Student: The target is the lasso peptide biosynthesis B2 protein from Alphaproteobacteria.
Target sequence: MGTSLLIRVLGMQRSIGIVWWISARFPAPPLAASTDSLAERQARVIAAVAERLPRRPTCLPRALVLAGLLRRRRRVAELCVGARVAGGFGAHAWVEVDGRPVHEEADPASRYGCLWRLPTIGR
Starting minibinder sequence: SEVERLLERLVRATTPEETMRVAREYSRARKRRGASPQEAQRPALIRLLREGLFDKLDAFMVAVNQ

Folding the sequences together gives this model.
Amino acid sequence: MGTSLLIRVLGMQRSIGIVWWISARFPAPPLAASTDSLAERQARVIAAVAERLPRRPTCLPRALVLAGLLRRRRRVAELCVGARVAGGFGAHAWVEVDGRPVHEEADPASRYGCLWRLPTIGR
Amino acid sequence: SEVERLLERLVRATTPEETMRVAREYSRARKRRGASPQEAQRPALIRLLREGLFDKLDAFMVAVNQ
């Protein structure tokens, strides 16, 4: 299954549980790339796929798909959800590898206090 | 309380449009109580995350990010 099609299939899921189960049941072959390199590459592919959709997905489904792809390759990462610390209401979802946000304009933790984390490994 | 009733309405909402309306009402109620943005949003976000209500979480995030 091509990477582009898999992203679309995972992005259609409306449940973390389904994405998490698919990612555990259908592992991907190992790659020589570091987790940082892989995560950035997959985030760029997800962004490219999102640009071709009639309605662009929000940050939550995009972060969920990325976390699922990393989970399929048994890479340690976290799906994060946070809320704006100042300047009005706002919420954001992103992925971290070794405590570093992946494919984000600025460090989300400086603007969004993380309220919830889901590791890709451990369930 | 008013906040608790709004959270239950959020969980029970059946459409994205209803979810967004409740989310805005929730936000106004929490602002009136003087909560910081993070503290105001925490109970709703945690409730939706704990219950796995991801379609509602997405709608909530759209409403608060407008």
């Amino acid at each position: 299954m091509g990477t582009s099609l898999l992203i679309r299939v995972l992005g259609m899921q409306r449940s973390i549980g389904i994405v998490w189960w698919i990612s555990a049941r259908f592992p991907a072959p190992p790659l020589a790339a570091s987790t940082d390199s892989l995560a950035e590459r997959q985030a760029r592919v997800i962004a490219a796929v999102a640009e071709r959709l009639p309605r662009r997905p929000t940050c939550l489904p995009r972060a969920l798909v990325l976390a699922g792809l990393l989970r399929r390759r048994r890479r340690v990462a976290e799906l994060c959800v946070g809320a704006r610390v100042a300047g009005g209401f706002g919420a954001h979802a992103w992925v971290e590898v070794d405590g570093r946000p992946v494919h984000e304009e600025a460090d989300p933790a400086s603007r969004y206090g993380c309220l919830w984390r889901l590791p890709t490994i451990g369930r | 309380s008013e906040v608790e009733r709004l959270l239950e309405r959020l969980v029970r909402a059946t459409t994205p449009e209803e979810t967004m309306r409740v989310a805005r009402e929730y936000s106004r109620a929490r602002k009136r109580r003087g909560a910081s943005p993070q503290e105001a949003q925490r109970p709703a976000l945690i409730r939706l995350l704990r219950e796995g209500l991801f379609d509602k979480l997405d709608a909530f995030m759209v409403a608060v990010n407008q």
Every structure here is modelled, and each verdict rests on computed interface scores, not on measured binding.

Student: The first round makes two changes on the binder's helix 4, D55A and M61Y. What is at stake?

Tutor: In the starting design, D55 forms a salt bridge with the target's R14, and M61 lies against L60, A91 and H92. The pair is predicted to be strongly deleterious, so the start remains the running best. The model doesn't settle on a pose, so there are no new contacts to read. Alanine can't carry the charge that pairs with R14, which may be part of the loss, but M61Y came along too.

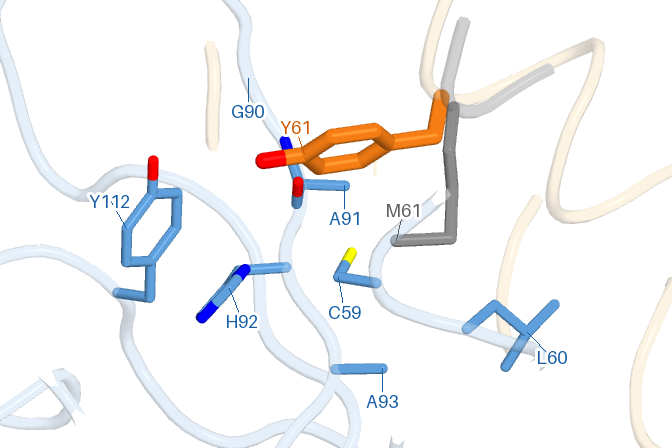
Close-up of M61Y laid onto the earlier pose, old side chain gray, new one orange, and target residues blue, including L60, A91 and H92. Here and below, any dashes link polar atoms that lie close in one sampled model; a bond that most other predictions lack is treated as absent in the text.

Student: Next come Q38D and A40Q on helix 3, with D55E on helix 4. What did the old residues do?

Tutor: Q38 touches A83, V85, G113 and L115, and its side chain hydrogen-bonds to the backbone of G113. Its own backbone also bonds with R84's. A40 sits against F89, and D55 pairs with R14. Computed binding goes down sharply, and nothing is carried forward. Again the pose is unreliable. D38 would put a negative charge among mostly nonpolar neighbours, a plausible problem, though the three changes can't be separated.

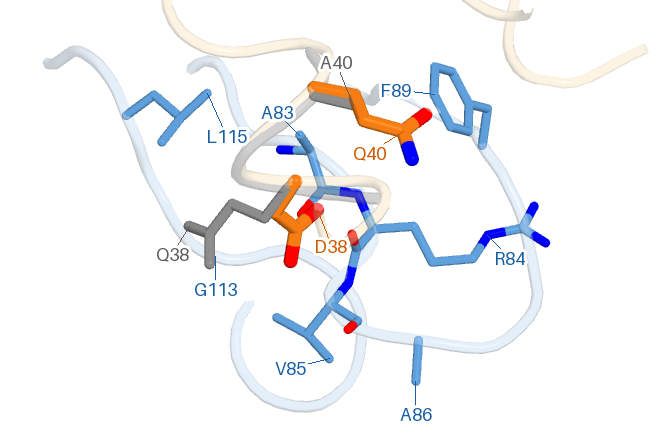
Close-up of Q38D and A40Q laid onto the earlier pose, with target residues A83, V85, F89, G113 and L115 among those drawn.

Student: Now R30L on helix 2 and F54K at the start of helix 4, still on the starting design?

Tutor: Yes. R30 only grazes F89, while F54 presses on R14, I16 and L60. By the model, this version is much less likely to bind, and the running best stands. No dependable pose comes out. A likely factor is that K54 brings a positive charge close to the target's R14, where like charges repel. R30L can't be cleared, however.

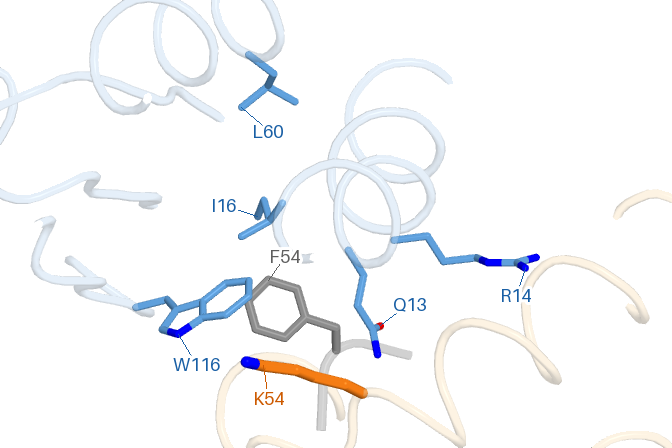
Close-up of F54K, with target residues Q13, R14, I16, L60 and W116 drawn.

Student: The following round has S27F on helix 2 and Q38L on helix 3. S27 already touches F89, doesn't it?

Tutor: It does, and Q38 has the contacts and hydrogen bonds described earlier. This pair outperforms the start in silico, so F27 and L38 both enter the running best. F27 still meets F89, now ring to ring, and L38 rests on A83 and L115 without the old side-chain bond to G113. Nearby, D55 gains a hydrogen bond to the backbone of S15. The likely reason is that two nonpolar side chains suit nonpolar neighbours better than polar ones did, but neither change was tested alone.

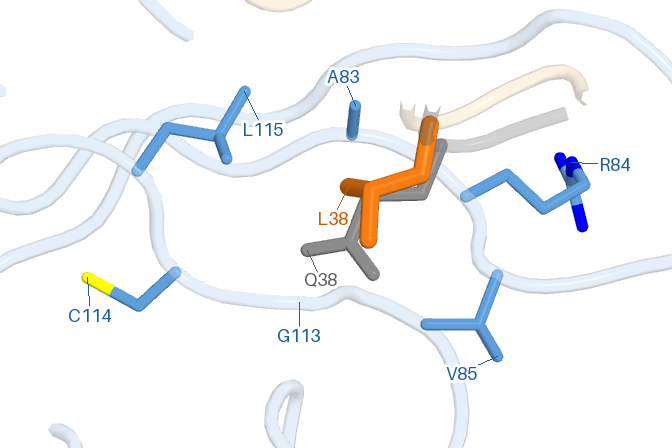
Close-up of Q38L, with target residues A83, R84, V85, G113, C114 and L115 drawn.

Student: With those two in place, try Y26L on helix 2 and P37A at the start of helix 3.

Tutor: Y26 has no lasting contact with the target. P37 lies against G88 and F89. Together the changes are expected to hurt badly, and the running best keeps Y26 and P37. The modelled pose can't be trusted, so the contacts don't say why. Alanine does offer less nonpolar surface than proline, which might matter beside F89.

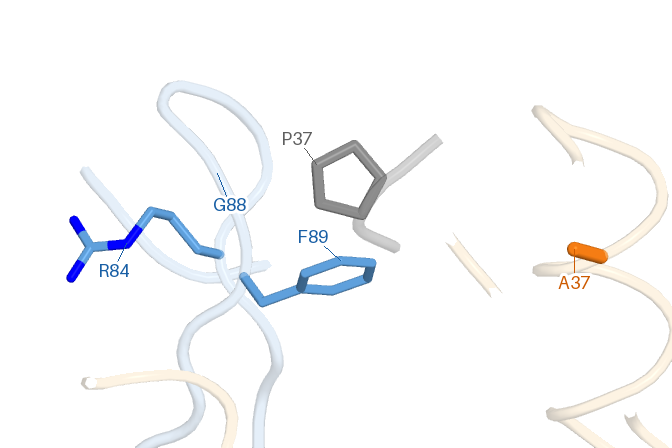
Close-up of P37A laid onto the earlier pose, with target residues R84, G88 and F89 drawn.

Student: Then three changes along helix 3: L45I, I46V and R50E.

Tutor: L45 touches V81 and L115, I46 touches W116, and R50 just reaches W116. Computed binding goes up, and all three are carried forward. I45 and V46 keep the same neighbours as before, while E50 makes a fuller contact with W116. So the contacts explain little of the gain. One possible contributor is charge: the target is rich in arginine, and R50E replaces a positive side chain with a negative one.

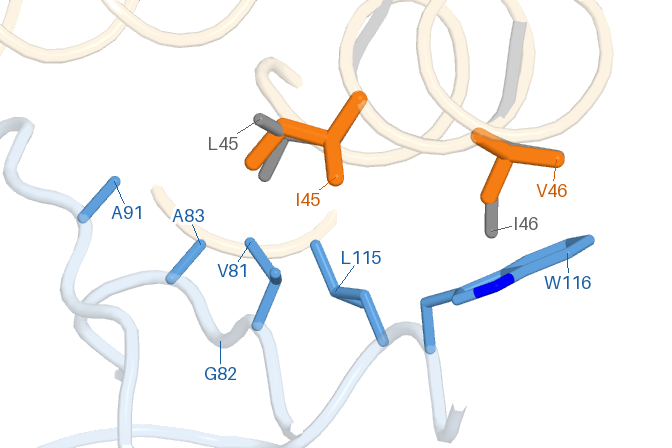
Close-up of L45I and I46V, with target residues V81, G82, A83, A91, L115 and W116 drawn.

Student: Y26L and P37A come back, this time on the improved design. Does the new background matter?

Tutor: The old contacts are the same: none for Y26, G88 and F89 for P37. The pair is again predicted to be strongly deleterious, and it is dropped. This time there is a pose to examine. A37 keeps F89 but loses G88, and L38 loses both its backbone bond with R84 and its contact with V85. The smaller alanine may hold this edge less well, though Y26L could share the blame.

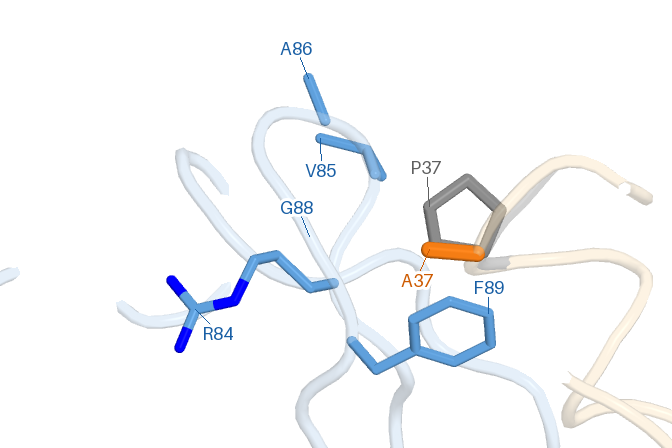
Close-up of P37A, with target residues R84, V85, A86, G88 and F89 drawn.

Student: What about Q41Y and L49I, both on helix 3?

Tutor: Q41 touches A83 and F89, and its side chain bonds to the backbone of G90. L49 sits on V81 and W116. The double change underperforms the running best by a wide margin in silico, so neither is kept. Curiously, Y41 touches more than Q41 did, adding G90 and L115 and keeping the bond. But I49 loses V81, P37 loses G88, and L38 loses its backbone bond with R84. Perhaps the bulky tyrosine gains its own contacts at its neighbours' expense.

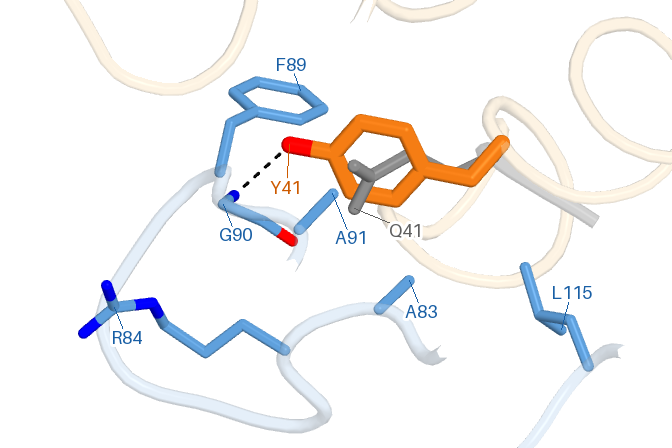
Close-up of Q41Y, with target residues A83, R84, F89, G90, A91 and L115 drawn.

Student: The next set is T19V on helix 2, A35M in the loop before helix 3, and P37A.

Tutor: Only P37 has a contact to lose, with G88 and F89. The model rates the trio much less likely to bind, and the running best is unchanged. V19 and M35 still don't engage the target, A37 retains only F89, and V64 drops A91. Less nonpolar surface at position 37 fits the result, but two other changes were present.

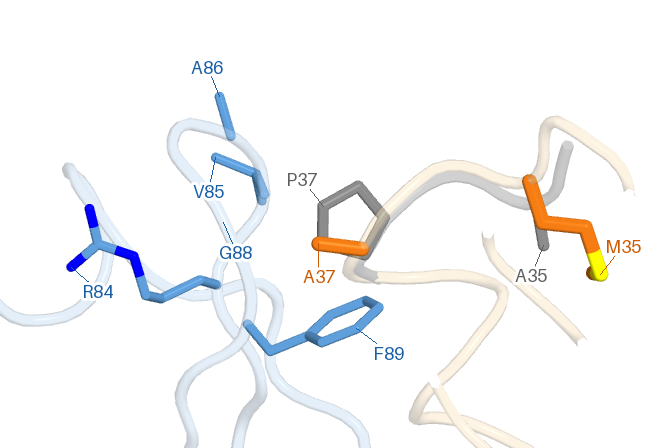
Close-up of P37A and A35M, with target residues R84, V85, A86, G88 and F89 drawn.

Student: Now three residues away from the interface: L10I on helix 1, A35M again, and L53Q in the loop before helix 4.

Tutor: None of the three originals has a lasting target contact. The set is predicted to be deleterious, though less severely than the last one, and it isn't adopted. The replacements don't reach the target either, so the contacts offer no explanation. An effect on the binder's own packing is possible, since L53Q swaps a nonpolar side chain for a polar one.

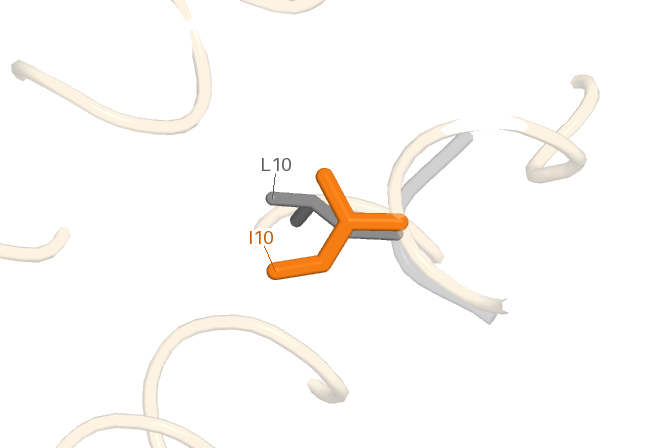
Close-up of L10I, with no target residue close enough to be drawn.

Student: Then F27H on helix 2, with D58P on helix 4?

Tutor: F27 is the phenylalanine gained earlier, resting on F89. D58 hydrogen-bonds to T58 of the target, which happens to share its number. Computed binding falls steeply, and both originals stay. There is no reliable pose to compare. Proline's side chain can't form the hydrogen bond that D58 made, a probable part of the trouble, but F27H is not ruled out.

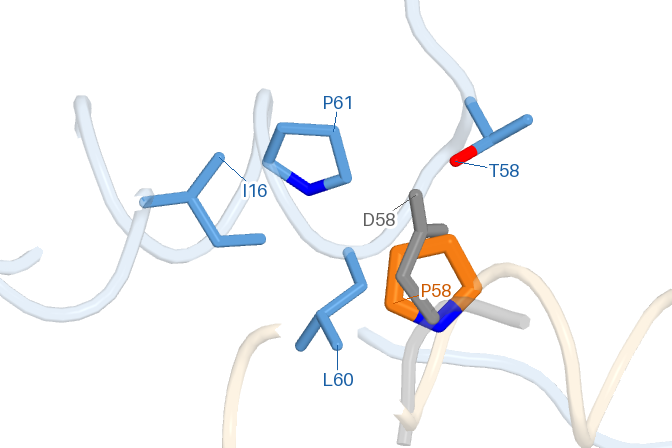
Close-up of D58P laid onto the earlier pose, with target residues I16, T58, L60 and P61 drawn.

Student: L49E on helix 3 and V64I on helix 4 are next.

Tutor: L49 covers V81 and W116, and V64 touches G90 and A91. These changes are expected to hurt a great deal, so L49 and V64 remain. The prediction gives no firm placement of the binder. A charged glutamate is a poor match for V81 and W116, which probably contributes. V64I is a milder swap, but it wasn't tried separately.

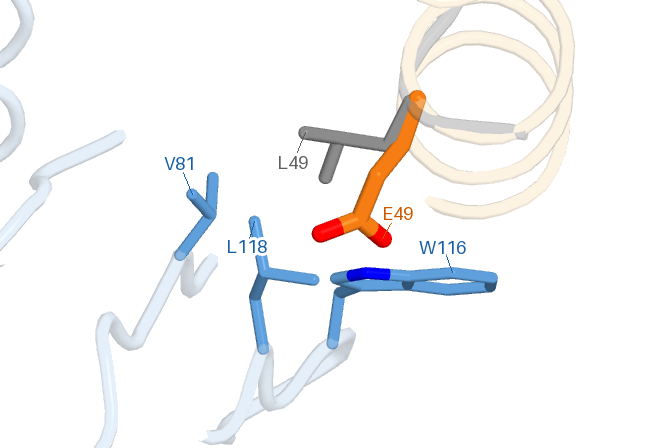
Close-up of L49E laid onto the earlier pose, with target residues V81, W116 and L118 drawn.

Student: D58E and N65D, both on helix 4, change little in size. What do they put at risk?

Tutor: D58 has its hydrogen bond to T58, and N65's side chain bonds to the backbone of A91. The pair is strongly deleterious by prediction, and the running best holds. Yet E58 looks busier: it keeps T58, touches P61 and adds a salt bridge with R14. D65, however, loses its bond and only skims G90 and A91, while I45 lets go of V81 and V46 of W116. The new salt bridge seemingly doesn't compensate for those losses.

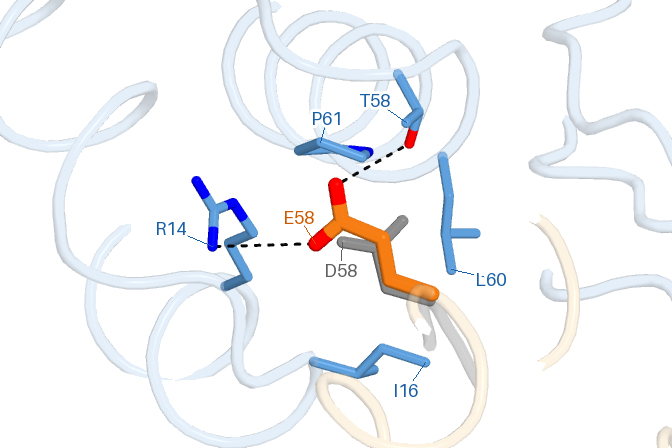
Close-up of D58E, with target residues R14, I16, T58, L60 and P61 drawn.

Student: Next, Q41G on helix 3 and F54V at the start of helix 4. Both make the side chain smaller.

Tutor: Q41 touches A83 and F89 and bonds to the backbone of G90. F54 sits on I16, G17 and L64. This pair outperforms the running best in silico, and G41 and V54 are carried forward. G41 merely brushes A83 and L115. V54 now meets Q13, R14, S15, I16 and P61, and its backbone bonds with R14's. P37 also picks up R84. The smaller side chains may allow a closer fit, but the gain can't be divided between them.

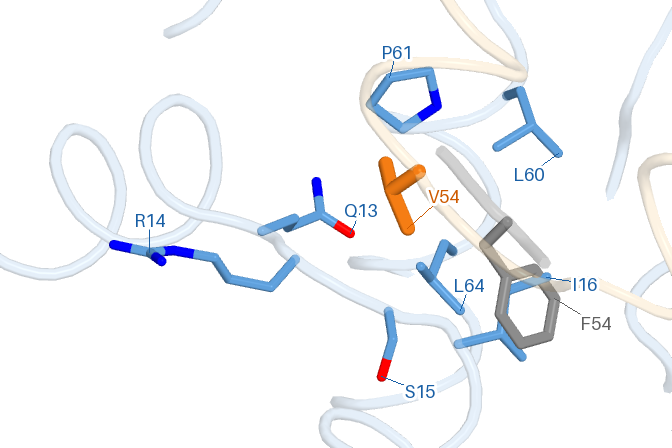
Close-up of F54V, with target residues Q13, R14, S15, I16, L60, P61 and L64 drawn.

Student: Y26L and P37A get another trial on this newer design.

Tutor: Y26 still has no partner on the target, but P37 now touches R84, A86, G88 and F89. The outcome is a large predicted drop, and the pair is rejected. A37 holds only A86. K31 and A40 both leave F89, and V54 loses its backbone bond with R14. That fits a proline whose nonpolar surface helps here, with Y26L still an unseparated partner.

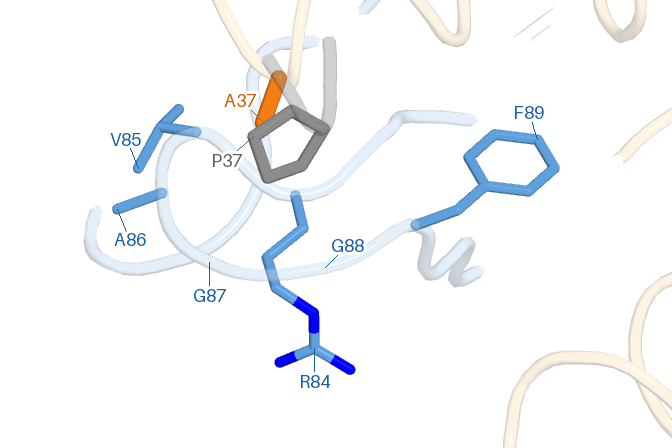
Close-up of P37A, with target residues R84, V85, A86, G87, G88 and F89 drawn.

Student: Then F27D, P37A and V54F together?

Tutor: F27 rests on F89, P37 has its four neighbours, and V54 has its loop contacts and backbone bond. The model finds this version less likely to bind, a plain loss rather than a drastic one, and nothing is kept. D27 still touches F89, A37 keeps only F89, and F54 shifts to I16, G17, L64 and L118. K31 and A40 lose F89. A charged aspartate is a weaker match than phenylalanine for an aromatic ring, one possible cause among three.

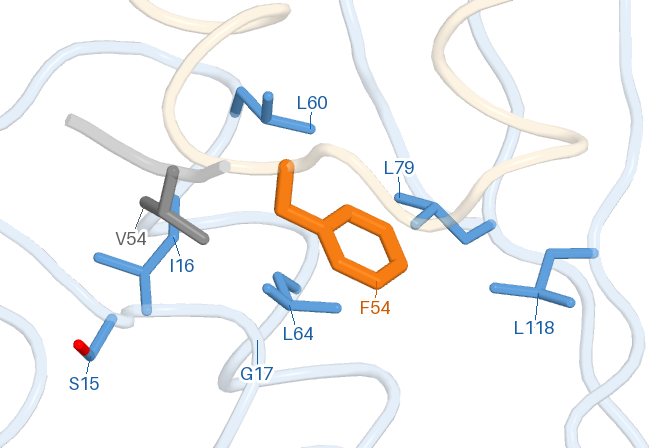
Close-up of V54F, with target residues S15, I16, G17, L60, L64, L79 and L118 drawn.

Student: What if G41Q restores the original glutamine, alongside Y26L?

Tutor: G41 only grazes A83 and L115, and Y26 touches nothing on the target. Even so, computed binding goes down heavily, and G41 stays. Q41 recovers A83, F89 and the bond to G90's backbone. Meanwhile K31 loses F89, and P37 loses R84 and G88. The larger side chain's contacts may come at its neighbours' cost, though Y26L could be responsible.

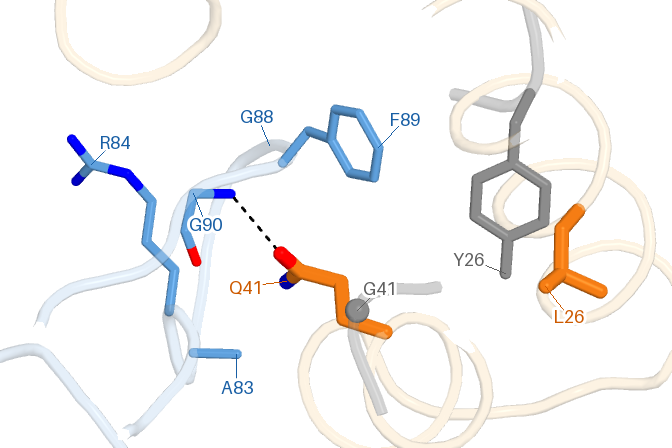
Close-up of G41Q and Y26L, with target residues A83, R84, G88, F89 and G90 drawn.

Student: L7S on helix 1 is paired with P37A next.

Tutor: L7 lies away from the target, and P37 is as before. The combination is predicted to be markedly harmful, and the running best survives. S7 makes no contact, and A37 keeps F89 alone. K31 loses F89, while L38 loses L115 and its backbone bond with R84. Alanine's smaller surface is again a reasonable suspect, but L7S puts a polar side chain where a nonpolar one was.

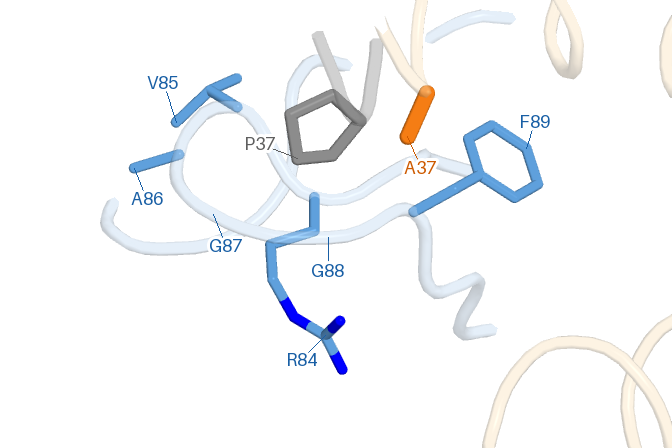
Close-up of P37A, with target residues R84, V85, A86, G87, G88 and F89 drawn.

Student: And Y26L with V54F, which brings the original phenylalanine back?

Tutor: V54 touches Q13, R14, S15, I16 and P61 and has its backbone bond with R14; Y26 has no target contact. The pair underperforms badly in silico and is discarded. F54 moves to I16, G17, W20, L64 and L118, giving up the R14 bond, and G52 loses its backbone bond with I16. I45, V46 and E50 gain contacts, evidently not enough. Phenylalanine's bulk may fit this loop less well, with the usual doubt over Y26L.

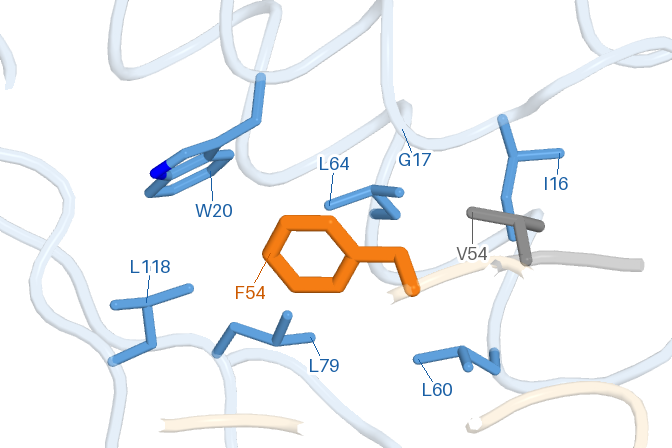
Close-up of V54F, with target residues I16, G17, W20, L60, L64, L79 and L118 drawn.

Student: So which design finishes on top, and how does it differ from the start?

Tutor: The one carrying S27F, Q38L, Q41G, L45I, I46V, R50E and F54V. It is predicted to be far better than the start, with a confidently modelled interface.
Final minibinder sequence: SEVERLLERLVRATTPEETMRVAREYFRARKRRGASPLEAGRPAIVRLLEEGLVDKLDAFMVAVNQ

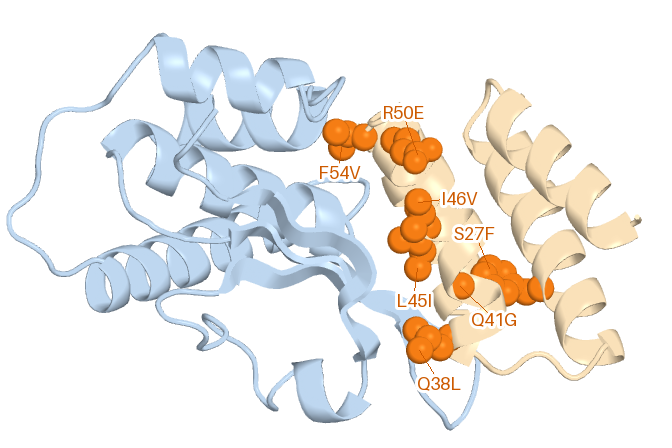
The whole final complex, target pale blue and binder pale orange, with the side chains that differ from the start shown as orange spheres.

Student: What does this target want from a binder?

Tutor: Around the target's F89, the predictions favor nonpolar surface: phenylalanine at 27, proline at 37 and a small alanine at 40, with K31 alongside. Every set containing P37A loses, though always with company. Over A83, V81, L115 and W116, they favor leucine at 38 and 49 and isoleucine at 45. Both replacements tried at 49, isoleucine and glutamate, sit in losing pairs.

Student: And the rest of the interface?

Tutor: Position 41 seems to want almost nothing: glycine is in the best design, while tyrosine and glutamine lose in their pairs despite touching more. At 54, valine suits the Q13 to I16 loop, where lysine and a return to phenylalanine do poorly. On helix 4, keep L57 and M61 near L60, D58 for T58, and N65 for the backbone of A91.

Student: What should be avoided?

Tutor: Charge against the nonpolar patches, bulk at 41, and judging a change by its contacts alone. Be wary of Y26L too: it touches nothing, yet every set containing it loses heavily. Since it was never tried alone, that is a caution, not a proven rule.